Biochemist: The starting design is an 85-residue minibinder against the ribosomal processing cysteine protease Prp from a Bacillota bacterium.

Target: MIEIKIFRDEQSILGFSASGHSDFSERGSDIVCSAISALSQTALLSLDKVAGVAPEWKRKDGLLECRLPADVVQGRFVICQVIFKTILTGIENIAGQYPDFVKVSNEEV

Starting design: SDSDSDDARRFRRILRNFADAARRSFRELREAIRDSDDNSDELESAYSDLKGQLKSAFSQMASTYHSVTGEDADDLEDEFDDALA

Predicted structure:
Amino acid sequence: MIEIKIFRDEQSILGFSASGHSDFSERGSDIVCSAISALSQTALLSLDKVAGVAPEWKRKDGLLECRLPADVVQGRFVICQVIFKTILTGIENIAGQYPDFVKVSNEEV
Amino acid sequence: SDSDSDDARRFRRILRNFADAARRSFRELREAIRDSDDNSDELESAYSDLKGQLKSAFSQMASTYHSVTGEDADDLEDEFDDALA
């Protein structure tokens, strides 16, 4: 089971985490893991390369965590929101097609 | 009729829904550019750069789809390109 947590402050998205492993070796698992990895990596790259925001992130022991730094200026923050909304909608759509393998939850911060 | 056919159908839906999400997000960003005085150059640069990043993500997922199913997603890549036009 892959668990995705979305870190929110009301309507704003401040980050996400992806944790867990697929515990099966079927082709469906490979598709899901590959897609979640591609979207997660794209979020990290886009925050840096597109928004010019260096996210605070960790990758350890089957956990990836990504958070916006403090005091992101308004223009960059708007871009960060577009990035997060696009990527996390993609991840939610994967969870919709593969609910036994991916769960998405929200965490108010 | 087999597990590959089901995965093909589900993954095509994932790709199509991602294209729809990108289109909505770029519409939102385009409107912000049009309404902004102080951030318009930054937002236009971000618009171009984000197209490249989202296209890269789409292509990676489409490549996985091809590897798993043996089918290409050229029609969905065209749809994705249209969504970002």

How does it sit?

Structural biologist: Two binder helices lie across a mostly helical surface. The binder's Phe11, Ile14, Phe18, Leu29, Leu50 and Met61 meet hydrophobic side chains, while its Asp4, Glu28 and Glu42 form salt bridges. All structures and binding effects here are computed, not measured.

Biochemist: What happens with E42K and L43E together?

Structural biologist: Binder Glu42 pairs with target Arg76, and Leu43 rests on target Ile79. The mutant is predicted to weaken binding. Neither new residue holds a steady contact, and binder Ala46 also loses Ile79. Lysine near arginine and glutamate near isoleucine both seem unfavorable, but their effects cannot be separated.

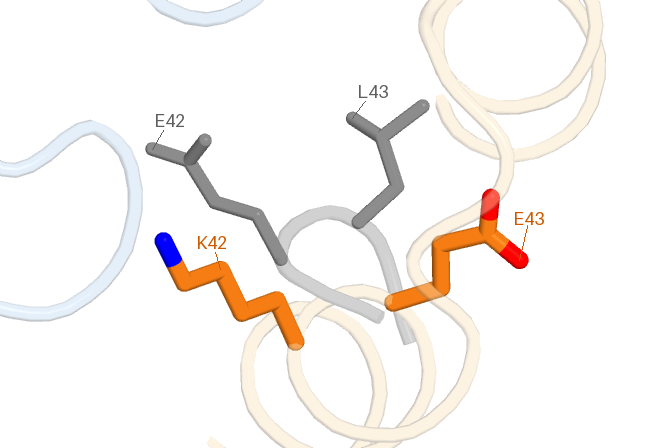
E42K and L43E, with the old binder overlaid on the new pose: old side chains are gray, new ones orange, and target residues blue, though none is near enough to appear here. Each close-up shows one of several predicted models, with close polar atoms joined by dashes; some don't hold up in repeat predictions, and the text doesn't count them.

Biochemist: And L50F?

Structural biologist: Binder Leu50 sits against target Val50. This mutant is a far poorer predicted binder, with no reliable placement on the target. The aromatic ring may be too bulky there.

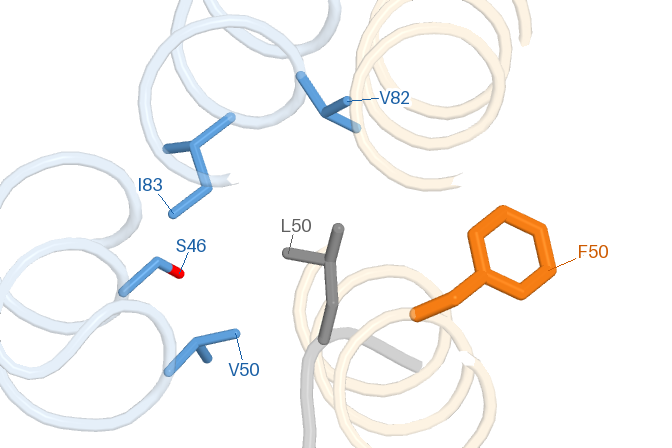
L50F overlaid on the parent's pose, with target Ser46, Val50, Val82 and Ile83.

Biochemist: What about Q60I?

Structural biologist: Gln60, on the binder's second helix, touches target Ala38. The predicted effect is strongly negative. Isoleucine still touches Ala38, while binder Arg10 stops packing against target Gln97. That hardly explains so large a drop.

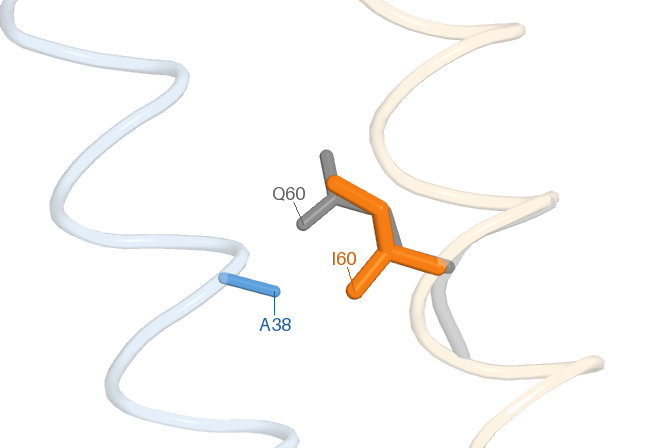
Q60I beside target Ala38.

Biochemist: How does S25R fare?

Structural biologist: Binder Ser25 hydrogen-bonds to target Thr86. The mutant is far inferior by the score. Arginine leans on target Lys85 instead, whose salt bridge with binder Glu28 disappears, as do some contacts with target Gln97 and Tyr98. A long cation probably disrupts a spot suited to a small hydroxyl.

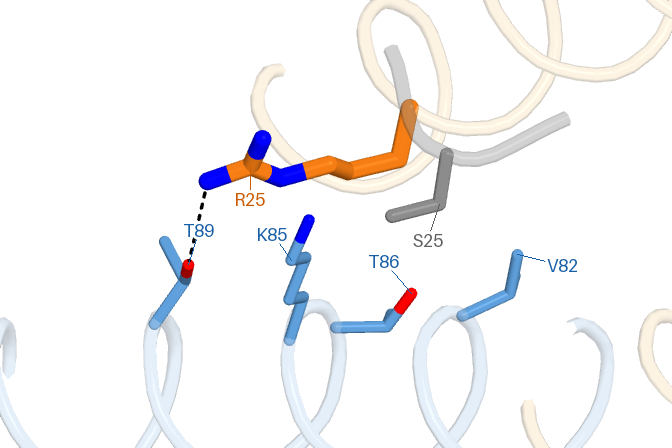
S25R with target Val82, Lys85, Thr86 and Thr89.

Biochemist: And F11L with L50E?

Structural biologist: Binder Phe11 covers target Ile31 and Ala35, and Leu50 meets target Val50. This is expected to be a much weaker binder. Leu11 reaches only Ile31, while Glu50 keeps Val50 and hydrogen-bonds to target Ser46. Reduced packing, a partly buried charge, or both could be responsible.

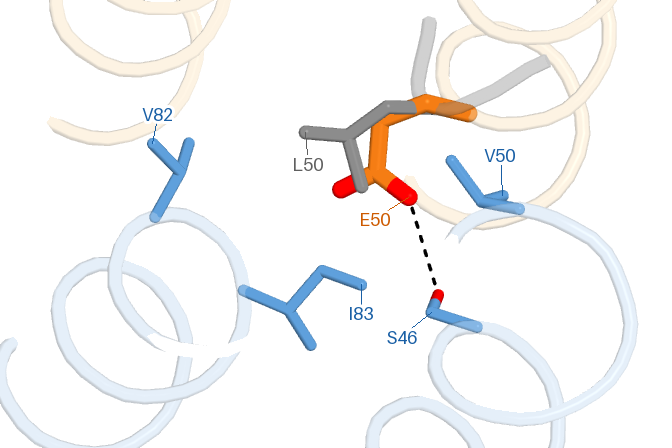
L50E among target Ser46, Val50, Val82 and Ile83.

Biochemist: What does N17L do?

Structural biologist: Binder Asn17 lies against target Asn93. The replacement is predicted to weaken binding greatly, and the pose becomes uncertain. That polar neighbor may prefer an amide to a hydrocarbon.

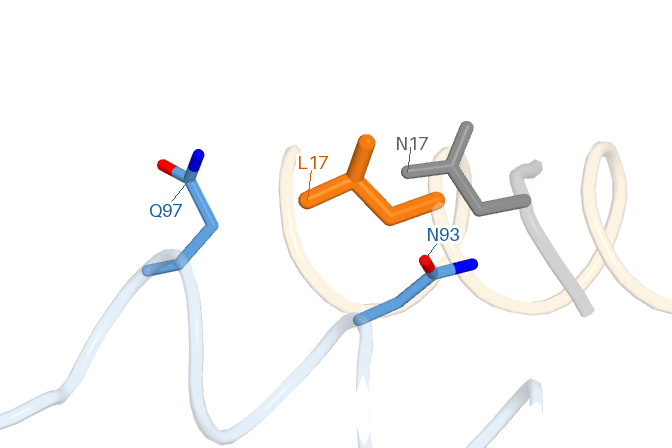
N17L near target Asn93 and Gln97.

Biochemist: And D7L?

Structural biologist: Binder Asp7 accepts a hydrogen bond from target Tyr98. The mutant is a much poorer predicted binder, without a dependable pose. Leucine's side chain cannot make that bond, a plausible cause.

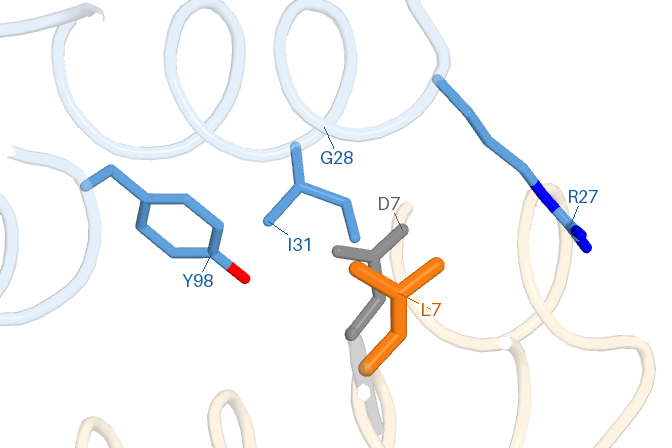
D7L with target Arg27, Gly28, Ile31 and Tyr98.

Biochemist: How about I14E with L50V?

Structural biologist: Binder Ile14 nestles against target Ile94, Gln97 and Tyr98, and Leu50 against target Val50. The predicted effect is sharply negative, and no convincing arrangement emerges. Glutamate may bury a charge, and valine may be too short, but neither can be blamed alone.

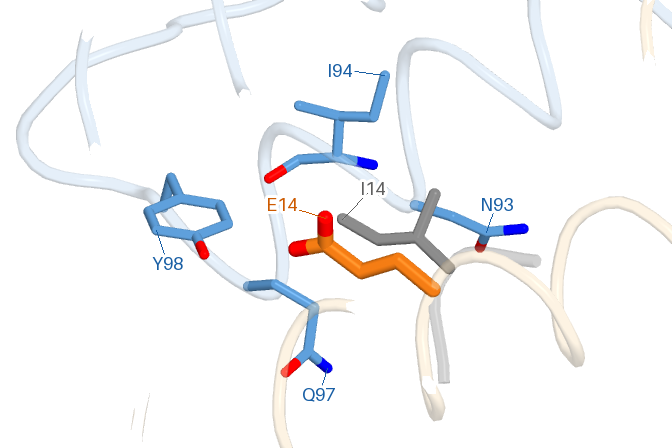
I14E overlaid on the parent's pose, with target Asn93, Ile94, Gln97 and Tyr98.

Biochemist: What about E42L?

Structural biologist: Binder Glu42 makes the salt bridge to target Arg76. The replacement is predicted to strengthen binding, so this mutant becomes the parent. Leu42 lies against target Gly75, Arg76 and Ile79, and binder Glu28 gains contact with target Val82. Nonpolar packing here is probably worth more than an ion pair competing with water.

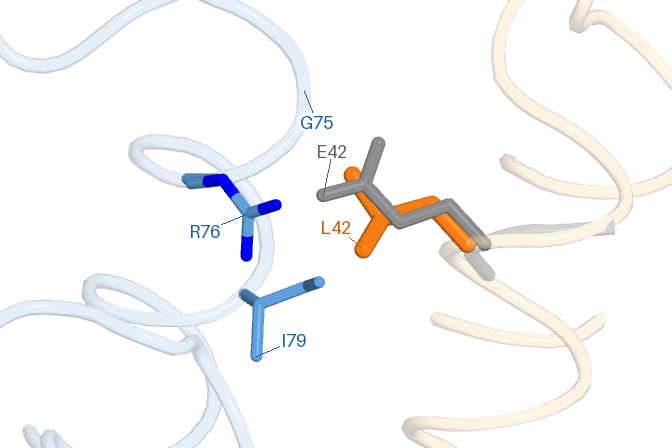
E42L with target Gly75, Arg76 and Ile79.

Biochemist: And D7N on that parent?

Structural biologist: Binder Asp7 still hydrogen-bonds to target Tyr98. Predicted binding is essentially unchanged, so the parent keeps aspartate. Asparagine bonds to Tyr98 through both side chain and backbone, and binder Arg10 gains a hydrogen bond to the backbone of target Gln97. Alongside D7L, this suggests that hydrogen bonding matters more here than charge.

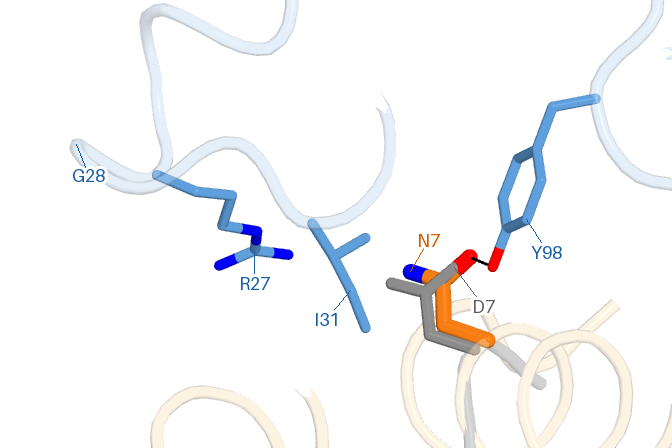
D7N with target Arg27, Gly28, Ile31 and Tyr98.

Biochemist: What comes of D4N with F18L?

Structural biologist: Binder Asp4 forms a salt bridge with target Arg27, and Phe18 touches target Leu39 and Thr86. The mutant is inferior to the parent by the score. Asn4 has no lasting contact, Leu18 retains only Leu39, and binder Glu28 leaves target Val82. Either the missing charge or the missing ring could matter.

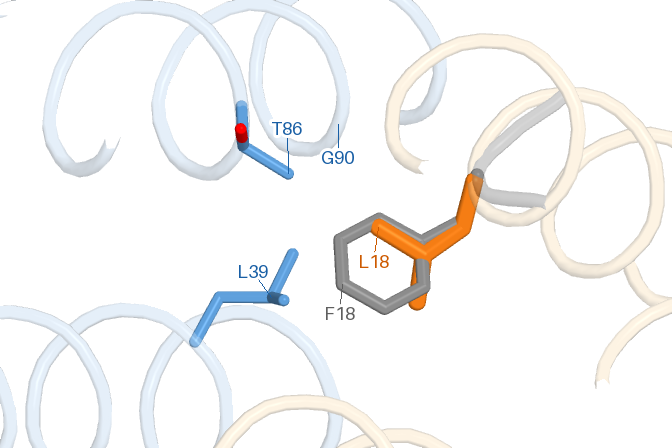
F18L with target Leu39, Thr86 and Gly90.

Biochemist: And L29A?

Structural biologist: Binder Leu29 presses on target Val82. The mutant is expected to be a far weaker binder. Alanine only grazes Val82, and distant contacts go too, including the hydrogen bond from binder Asp7 to target Tyr98. Leucine's reach may help seat the whole first helix.

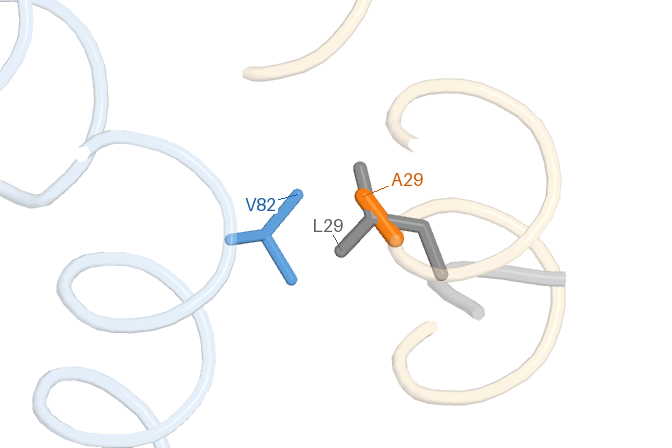
L29A beside target Val82.

Biochemist: How does F11R turn out?

Structural biologist: Binder Phe11 rests on target Ile31 and Ala35. The predicted effect is heavily negative, leaving no trustworthy pose. This nonpolar patch likely has little to offer a charged guanidinium group.

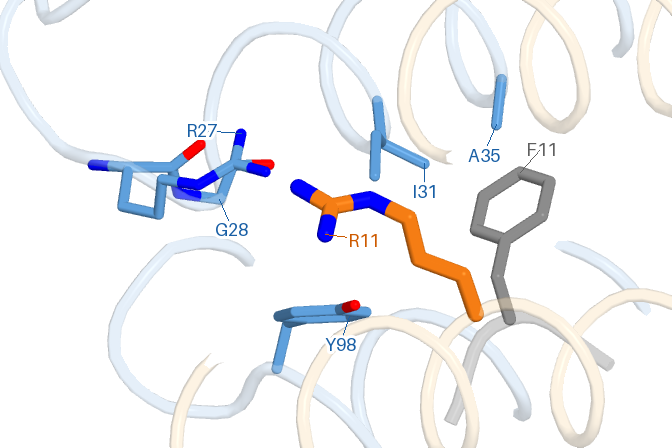
F11R overlaid on the parent's pose, with target Arg27, Ile31, Ala35 and Tyr98.

Biochemist: And L50R?

Structural biologist: Binder Leu50 still contacts target Val50. By the score, the mutant is far inferior, and its placement is unresolved. Every replacement here fares badly, suggesting a need for leucine's size and hydrophobicity, although glutamate and valine each come with a second change.

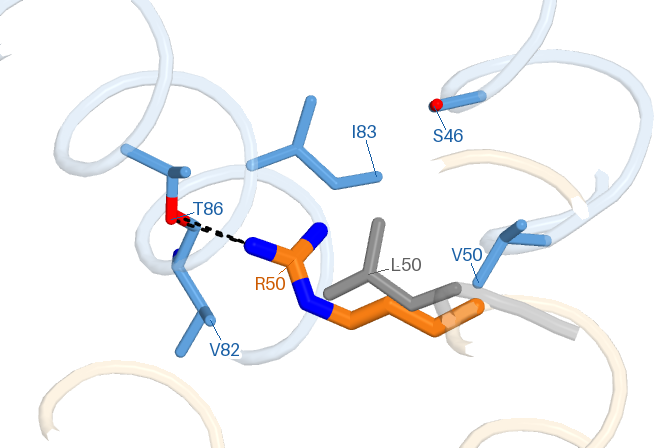
L50R among target Ser46, Val50, Val82, Ile83 and Thr86.

Biochemist: What about R24L?

Structural biologist: Binder Arg24 only brushes target Thr89. The mutant is a poorer predicted binder. Leucine finds no stable partner, and binder Glu28 and Leu29 both lose target Val82. The effect may be indirect, through how the helix sits.

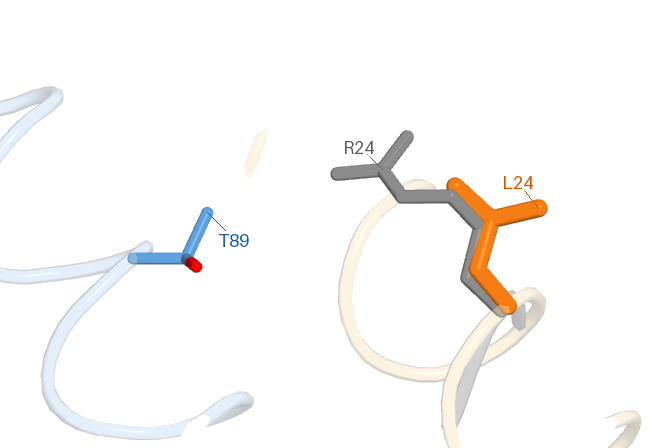
R24L near target Thr89.

Biochemist: And L43Y with V68H?

Structural biologist: Toward opposite ends of the binder's second helix, Leu43 touches target Ile79 and Val68 touches target Ile31. The mutant is superior by the score, and both replacements are kept. Tyr43 spans target Gly75, Val78 and Ile79. His68 meets target Phe24 and Ile31 and hydrogen-bonds to target Ser29, while binder Gln53 loses target Ser46. The rings probably help by covering more surface, though their individual contributions are unknown.

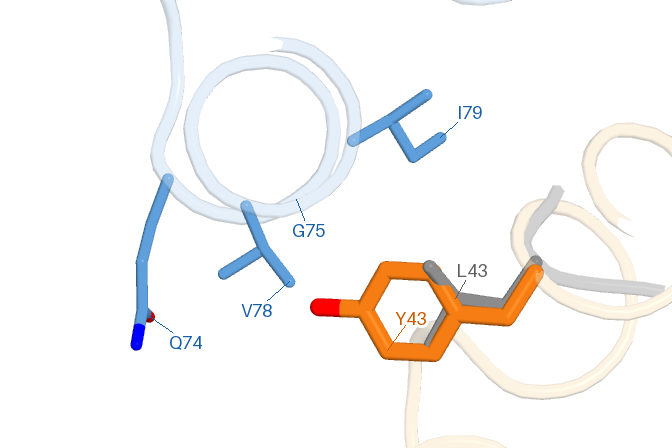
L43Y with target Gln74, Gly75, Val78 and Ile79.

Biochemist: Which design is best overall?

Structural biologist: The one carrying E42L, L43Y and V68H. It is expected to be a much stronger binder than the starting design, and its interface is modelled with confidence.

Final design: SDSDSDDARRFRRILRNFADAARRSFRELREAIRDSDDNSDLYESAYSDLKGQLKSAFSQMASTYHSHTGEDADDLEDEFDDALA

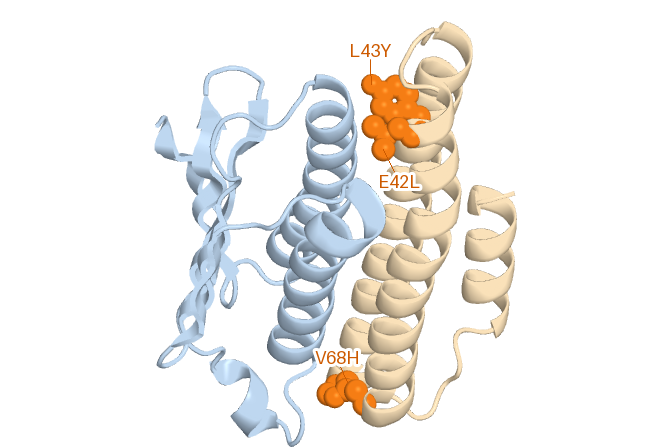
The whole final complex, with the target pale blue, the binder pale orange, and the side chains from E42L, L43Y and V68H as orange spheres.

Biochemist: So what does this target want from a binder?

Structural biologist: The predictions favor a well-fitted hydrophobic core: binder Phe11 on target Ile31 and Ala35, Leu29 on target Val82, and Leu50 on target Val50. Binder Ile14 and Phe18 appear to belong too, though that evidence comes from paired replacements. At the edges, they favor leucine at binder position 42 against target Gly75, Arg76 and Ile79, plus the combination of Tyr43 beside it and His68 near target Phe24, Ser29 and Ile31.

They also favor compact polar residues on the binder: aspartate or asparagine at position 7 for target Tyr98, Asn17 by target Asn93, and Ser25 for target Thr86. Binder Arg24 and Gln60 are worth keeping, for less clear reasons. The predictions argue against putting charges into the core, shrinking or enlarging its leucines, and replacing those compact polar residues with greasy or long charged ones.